Our target is a metal-binding protein from Archaea: MHKEELIHLHTLMVQLKKYFEEERNGRFSKYDSLQISPVHIHRSKAEHKHAIFVLGTELAKTIARDDSPGIGRTSTRMEELADQNMPSSPSPKLEA

Our starting binder is a nanobody: EVQLLESGGGEVQPGGSLRLSCAASGFKADNTFLSWYRQAPGKQREWVSGIFLPIFTAYAESVKGRFTISRDNAKNTLYLQMSSLRAEDTAVYYCARYDIYLDSGGRVRHLDVWGQGTLVTVKP

Structure prediction before any mutation:
């Protein structure tokens, strides 16, 4: 995935975050602690990718509080992908 | 055609203030990220601050609390308000525009546009 594609996705997701913060009492403490947003154009693809999965996990958890069973599985899947894509070095951690 | 025109650079005493402006023209993109970078003599260019929409801003740690990025309601001018200036802030400051758009085939593309820079000198 190219960097501009990751930034584009990251941008869409922070707009969803804003909606849930304002309208549904959403809390995104894990994402916020990363201190990264789409505005950080200079940050690496790996940093943006990790932030996307962390934010995705918290978005799905927020939606699942509306008693929607399918959303719970999505949140679990996003958390797994975030763990697999941890930005701890220049190289990706996960190999098939 | 996208063009960026910086202004507002100059000489200032330590502790002083300056406001940089960046006038932008050109086409609309799906997402436009505006940034300030700086380059001191003999050093690599570094990111200073960025803005996407009025509410999404970020700053390099070295300038937090001293610099403020903003844009006007017409969305044609980017600003960097600099205060509590220090000798290490001396640099050429660049306005940069990072546009993300979809091409006719639905592919995500980007355009990276830079101004020519404006010199800020903080006297010893």
């Amino acid at each position: 995935m190219h960097k501009e594609e990751l930034i584009h996705l990251h941008t869409l997701m922070v707009q969803l975050k804003k909606y849930f913060e304002e309208e549904r009492n959403g809390r995104f403490s894990k994402y916020d602690s990363l201190q990264i947003s789409p505005v950080h154009i200079h940050r690496s693809k790996a940093e943006h990718k990790h932030a996307i999965f962390v934010l995705g996990t918290e978005l799905a958890k927020t939606i699942a509080r509306d008693d929607s069973p399918g959303i719970g599985r999505t949140s679990t899947r996003m958390e797994e992908l975030a763990d697999q894509n941890m930005p701890s070095s220049p190289s990706p951690k996960l190999e098939a | 055609e996208v063009q960026l025109l910086e202004s507002g650079g100059g000489e200032v005493q330590p502790g002083g203030s300056l406001r940089l402006s960046c006038a932008a023209s050109g086409f609309k993109a799906d997402n436009t990220f505006l940034s300030w970078y700086r380059q001191a003599p003999g050093k690599q260019r570094e990111w200073v601050s960025g803005i996407f929409l009025p509410i999404f801003t970020a700053y390099a740690e070295s300038v937090k609390g001293r610099f403020t990025i903003s844009r006007d309601n017409a969305k044609n001018t980017l600003y960097l308000q600099m205060s509590s200036l220090r000798a290490e802030d001396t640099a050429v400051y660049y306005c940069a525009r990072y546009d993300i758009y979809l091409d006719s085939g639905g592919r995500v593309r980007h355009l990276d546009v830079w101004g020519q820079g404006t010199l800020v000198t903080v006297k010893p």

Numbering runs sequentially along each chain, with no antibody scheme. The target site has two parts: a helical stretch from Lys3 to Lys18, and a loop from Ser37 to His42. The nanobody meets them with some framework and its three binding loops, CDR1 to CDR3. All structures and outcomes here are computed, so experiments might tell a different story.

## Round 1: N31D/F52E

We begin with two acids, replacing Asn31, which grazes target His8, and Phe52, which rests on target Thr11. After N31D/F52E, the binder is predicted to hold on far more loosely than the starting design, our incumbent. No reliable pose emerges. Burying charge may be costly, but we cannot separate the two mutations.

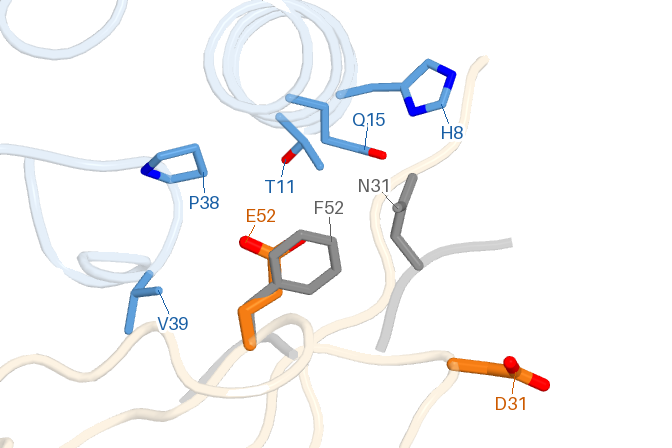
N31D/F52E laid onto the incumbent's pose near target His8 and Thr11, with old side chains gray, new ones orange and target residues blue. Only one of the repeated predictions is pictured each time, with dashes for its possible hydrogen bonds; the text goes by what most predictions agree on, which may be fewer bonds.

## Round 2: I100M

In CDR3, Ile100 lies against target Ile7 and His8. The I100M variant's affinity is estimated to be far below the incumbent's, and its placement is uncertain. Methionine is also hydrophobic, so isoleucine's compact, branched shape probably matters.

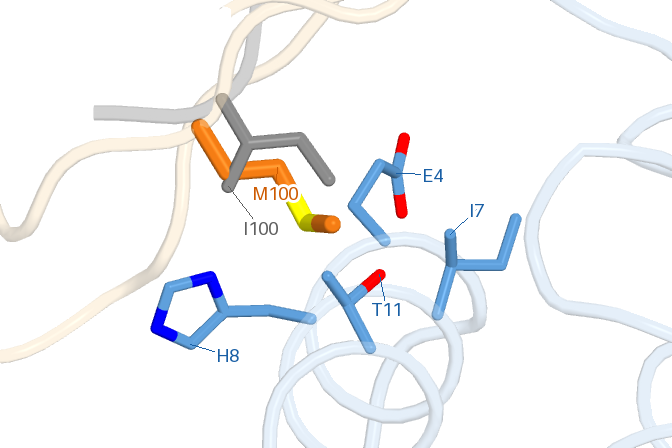
I100M beside target Glu4, Ile7, His8 and Thr11.

## Round 3: G50D/I55T

In CDR2, Gly50 brushes target Val39, and Ile55 leans on target Lys18. The G50D/I55T variant is one to drop: predicted binding is far worse, with no dependable pose. Aspartate may crowd the target loop, threonine may offer too little nonpolar surface, or both.

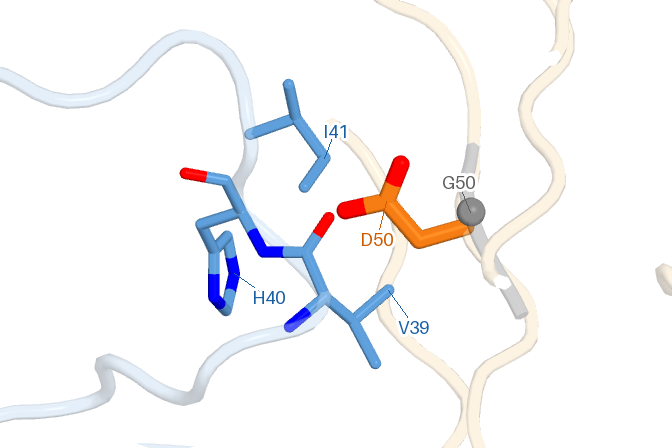
G50D laid onto the incumbent's pose near target Val39, His40 and Ile41.

## Round 4: P54A

Pro54, also in CDR2, has no lasting contact with the target. After P54A, the modelled grip is looser than the incumbent's. The pose is unresolved, and contacts don't explain the loss; perhaps proline's rigidity supports this version of CDR2.

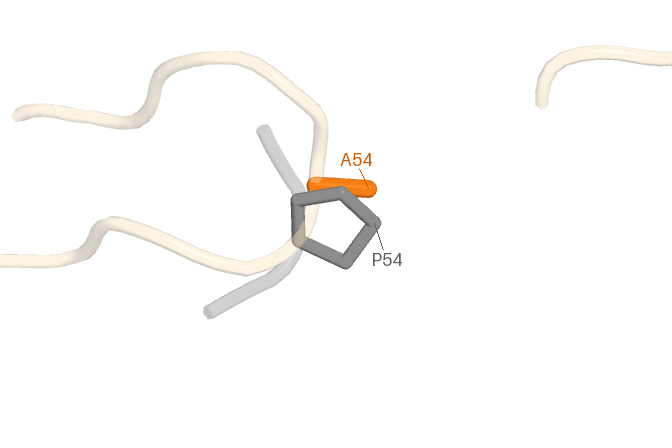
P54A, with no target residue close enough to draw.

## Round 5: F56G

Now we remove the ring of Phe56, which sits against target Val14. The F56G variant's estimated affinity is higher, making it the new incumbent.

Gly56 only skims target Val39, but its CDR2 neighbours rearrange. Pro54's backbone gains a hydrogen bond to target Lys18, and Ile55 shifts its packing from that lysine to target Thr11 and Val14, while binder Phe33 leaves Thr11. The ring may have kept CDR2 from settling against the helix.

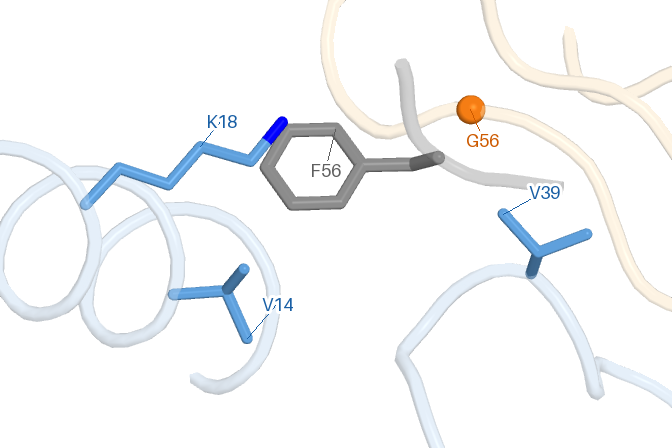
F56G near target Val14, Lys18 and Val39.

## Round 6: H110Y

His110 in CDR3 touches target Glu4 and hydrogen-bonds to it. We drop H110Y, since it is predicted to bind far worse than the incumbent. It has no trustworthy pose; the longer tyrosine probably cannot reproduce histidine's bonding geometry.

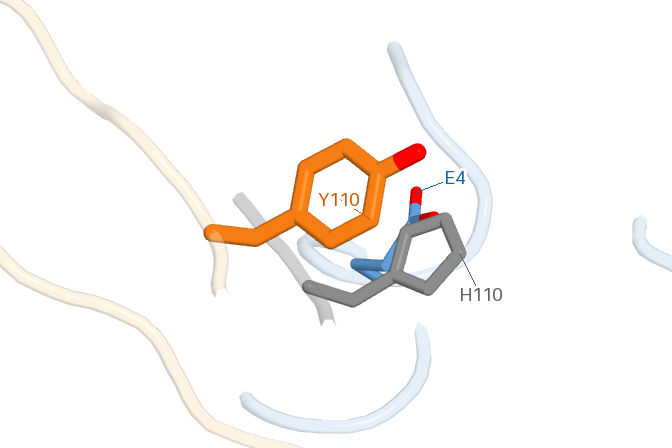
H110Y beside target Glu4.

## Round 7: I55Q/I100Y

Ile55 now covers target Thr11, Val14 and Val39, and Ile100 covers target Ile7 and His8. After I55Q/I100Y, the binder is expected to hold on much more loosely, and it cannot be placed with confidence. Either mutation could spoil a hydrophobic patch, glutamine through polarity and tyrosine through bulk.

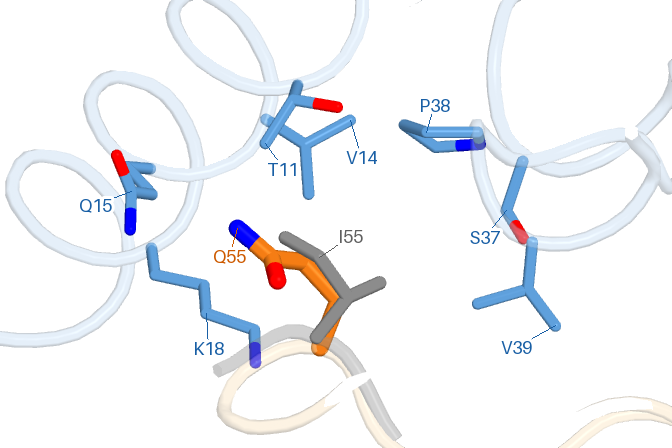
I55Q laid onto the incumbent's pose among target Thr11, Val14, Lys18 and Val39.

## Round 8: R109Y

Arg109 in CDR3 just reaches target Glu4. The R109Y variant's computed affinity falls far below the incumbent's. Tyr109 makes no stable contact. Binder Tyr98 gains packing and a hydrogen bond with target Glu4, but Val108 loses that glutamate and Ile100 loses target Ile7. Arginine may support CDR3's arrangement, or complement this acidic end of the helix.

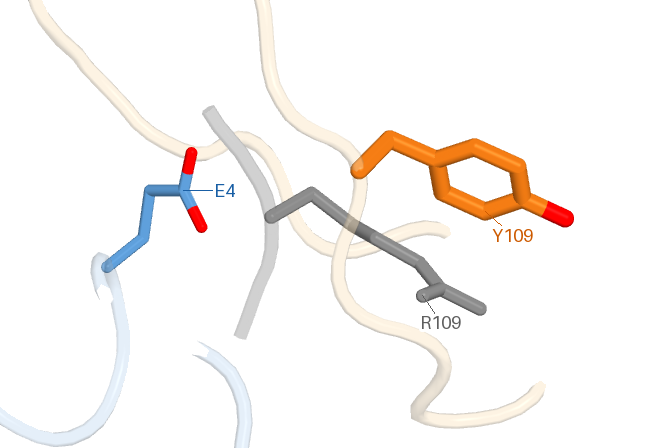
R109Y beside target Glu4.

## Round 9: F52Y

Here we add a hydroxyl to Phe52, the CDR2 ring on target Thr11. F52Y is set aside: its predicted binding is worse. Tyr52 only grazes target Thr11 and Val39, although binder Ile55 picks up target Pro38. There may be too little room for the enlarged side chain.

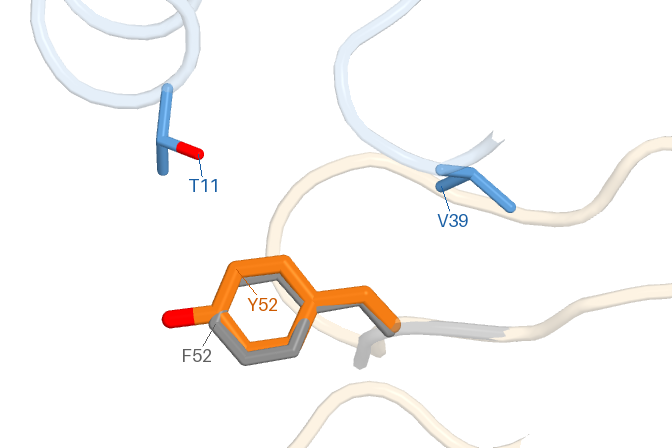
F52Y near target Thr11 and Val39.

## Round 10: G56V

Gly56 makes only glancing contact with target Val39. After G56V, the predicted hold is far looser than the incumbent's, and no convincing pose remains. Glycine has outperformed both phenylalanine and valine, suggesting that CDR2 needs its small size or backbone freedom.

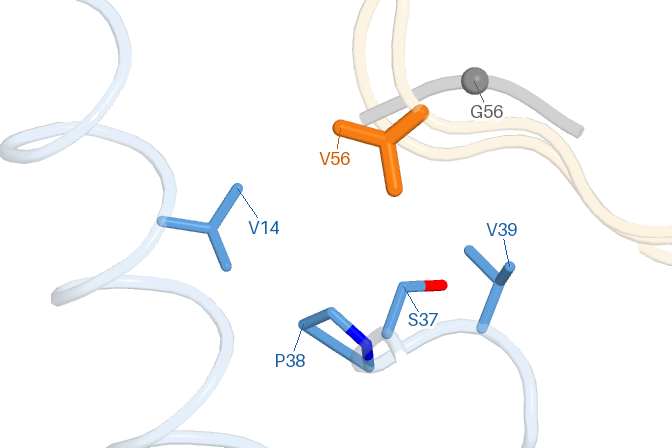
G56V near target Val14, Ser37, Pro38 and Val39.

## Round 11: F33M

Phe33 in CDR1 bridges the site, touching Ile7 on the target helix and Pro38, Val39 and Ile41 on the target loop. The F33M variant's affinity is estimated to be much lower than the incumbent's. Met33 keeps only Ile7 and Pro38, so a slender chain apparently cannot fill the space as a broad ring does.

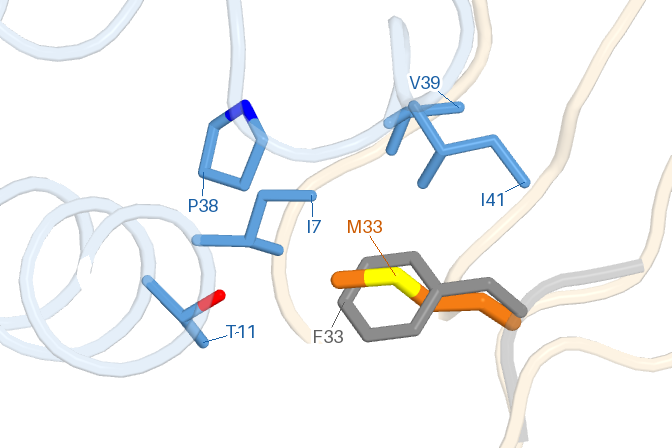
F33M among target Ile7, Pro38, Val39 and Ile41.

## Round 12: K28T/V108L

Lys28 in CDR1 has no persistent target contact, while Val108 in CDR3 lies against target Glu4 and Glu5. K28T/V108L is a keeper: it is predicted to bind better and becomes the incumbent. Thr28 stays out of the interface, and Leu108 meets target Glu5 and His8. Leucine's longer reach is a tempting explanation, but this pair cannot tell us which mutation helps.

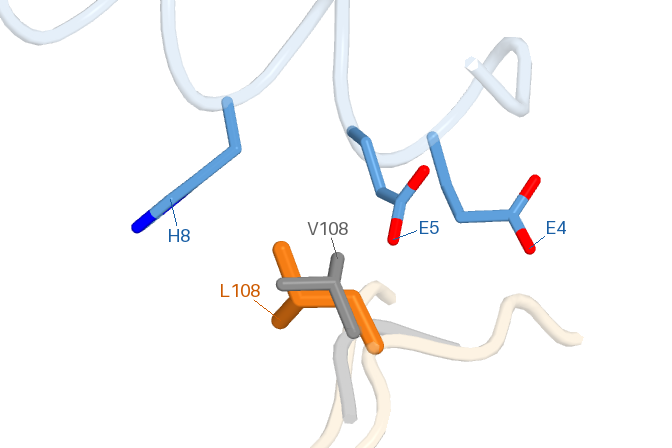
V108L near target Glu4, Glu5 and His8.

## Round 13: G50Y

We return to Gly50, lightly touching target Val39. After G50Y, the binder is modelled as holding on far more loosely, without a reliable pose. Together with the earlier aspartate variant, this suggests little space for a side chain.

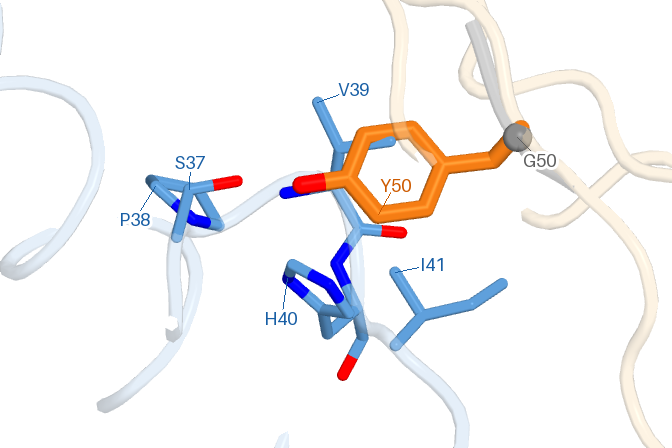
G50Y laid onto the incumbent's pose beside target Ser37 through Ile41.

## Round 14: I55N

Ile55 nestles among target Thr11, Val14, Pro38 and Val39, with its backbone hydrogen-bonded to target Lys18. The I55N variant's estimated affinity is far lower than the incumbent's, and its pose is uncertain. Asparagine is similar in size but polar, so this largely nonpolar patch probably needs a hydrophobic partner. That also fits the threonine and glutamine variants.

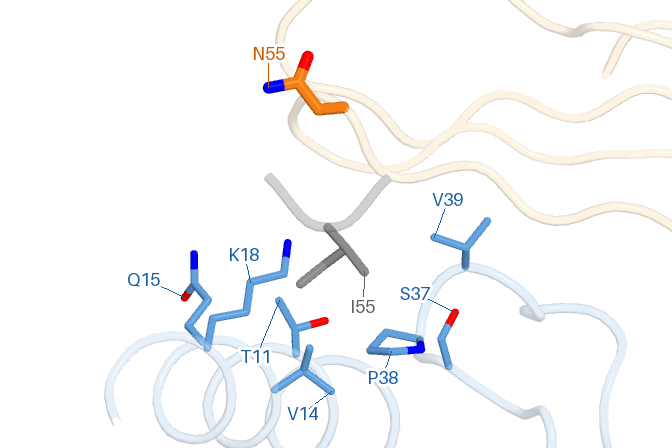
I55N laid onto the incumbent's pose among target Thr11, Val14, Lys18, Pro38 and Val39.

## Round 15: F52N

Next, asparagine replaces Phe52, which still rests on target Thr11. We keep F52N: predicted binding is better, and it takes over as incumbent.

Asn52 itself only brushes target Thr11 and Val39. However, binder Asn31 now presses against target His8 and hydrogen-bonds to both His8 and Thr11. A small, neutral residue may make room for those bonds where phenylalanine and tyrosine do not. The earlier glutamate brought a charge, and came with Asn31 replaced.

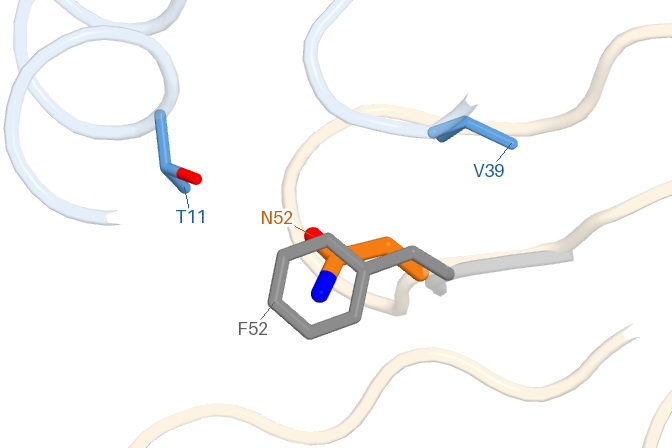
F52N near target Thr11 and Val39.

## Round 16: I100Y/L108R

Ile100 now contacts target Glu4, Ile7 and His8, and Leu108 contacts target Glu5 and His8. After I100Y/L108R, the computed hold is looser than the incumbent's. Tyr100 retains only Glu4, Arg108 scarcely reaches His8, and binder Asn31 loses its packing and hydrogen bonds. One or both larger side chains may disrupt the fit around target His8.

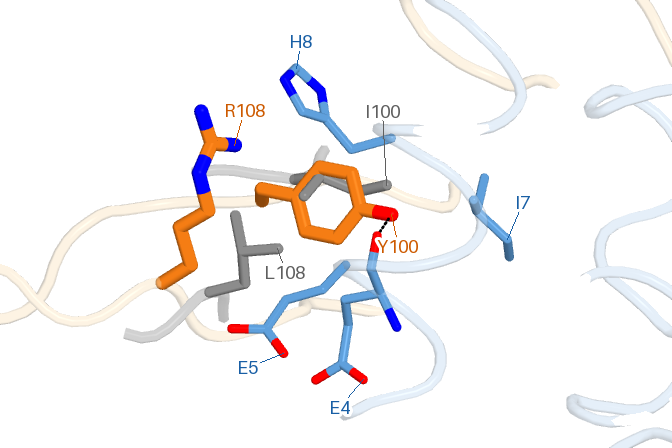
I100Y/L108R near target Glu4, Glu5, Ile7 and His8.

## Round 17: P54A

In the current incumbent, Pro54 touches target Gln15 and makes a backbone hydrogen bond to target Lys18. The P54A variant's affinity is estimated to be close to the incumbent's, so proline stays. Alanine preserves both interactions. The same mutation hurt earlier, so the remodelled CDR2 may depend less on proline's stiffness.

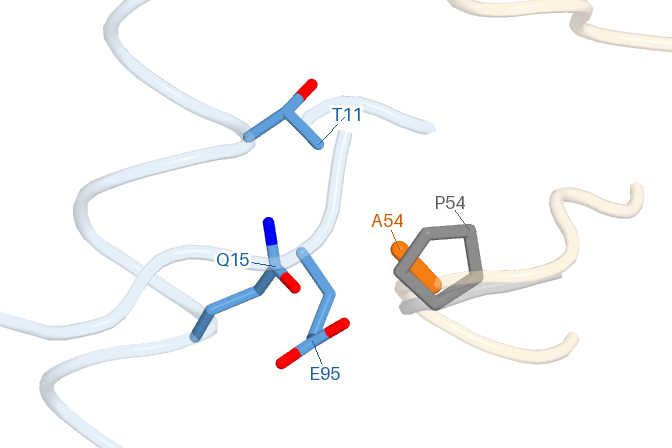
P54A near target Thr11, Gln15 and Glu95.

## Round 18: L108V

We revert Leu108, which lies on target Glu5 and His8, while retaining Thr28. L108V brings no predicted gain or loss, and the incumbent stands. Val108 returns to target Glu4 and Glu5, apparently an equally good fit. That cautions us against crediting leucine for the earlier paired gain, which the contacts leave unexplained.

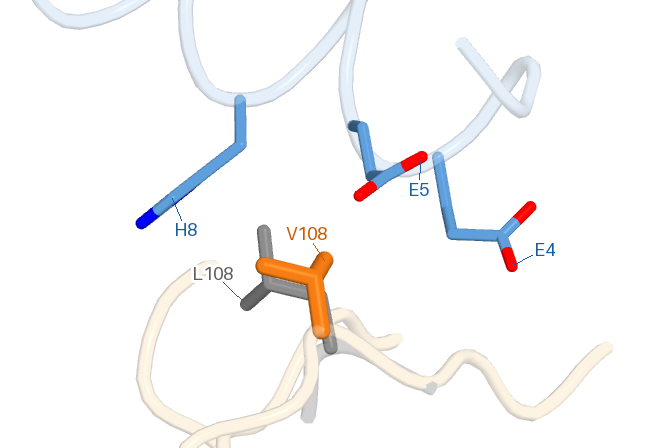
L108V near target Glu4, Glu5 and His8.

## What the predictions favor

The best design carries K28T/F52N/F56G/V108L. It has a confidently modelled interface and is predicted to bind far better than the start.

Here is its sequence: EVQLLESGGGEVQPGGSLRLSCAASGFTADNTFLSWYRQAPGKQREWVSGINLPIGTAYAESVKGRFTISRDNAKNTLYLQMSSLRAEDTAVYYCARYDIYLDSGGRLRHLDVWGQGTLVTVKP

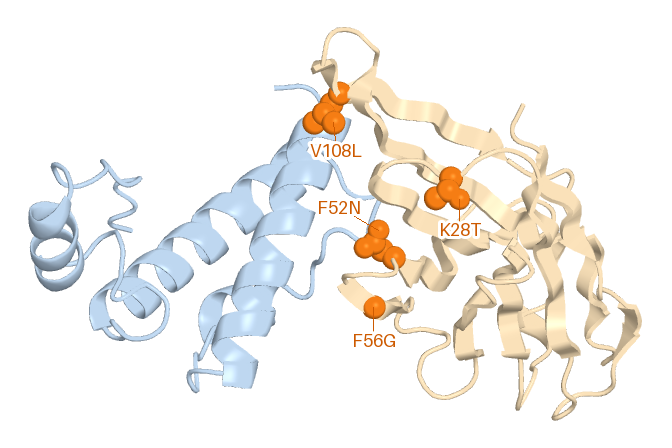
The whole final complex, with the target pale blue, the binder pale orange and side chains that differ from the start as orange spheres.

So what does this target want? The predictions favor hydrophobic bridges between its helix and loop: an aromatic ring at binder position 33 and a branched, nonpolar residue at 55. Along the helix, they favor isoleucine at 100 and accept leucine or valine at 108. Binder Tyr37, Trp47, Ala58 and Tyr98 also contact the target loop, though we have not varied them.

Hydrogen bonds complete the modelled interface: binder Asn31 to target His8 and Thr11, binder His110 to target Glu4, and the backbone at 54 and 55 to target Lys18. Around these, the predictions favor glycine at binder positions 50 and 56, a small, neutral asparagine at 52, and arginine at 109 despite its slight contact.

They argue against polar residues at 55, bulk at 50, 52 or 56, methionine at 33 or 100, and tyrosine at 109 or 110. On this surface, a smaller side chain can earn its place by letting its neighbours reach the target.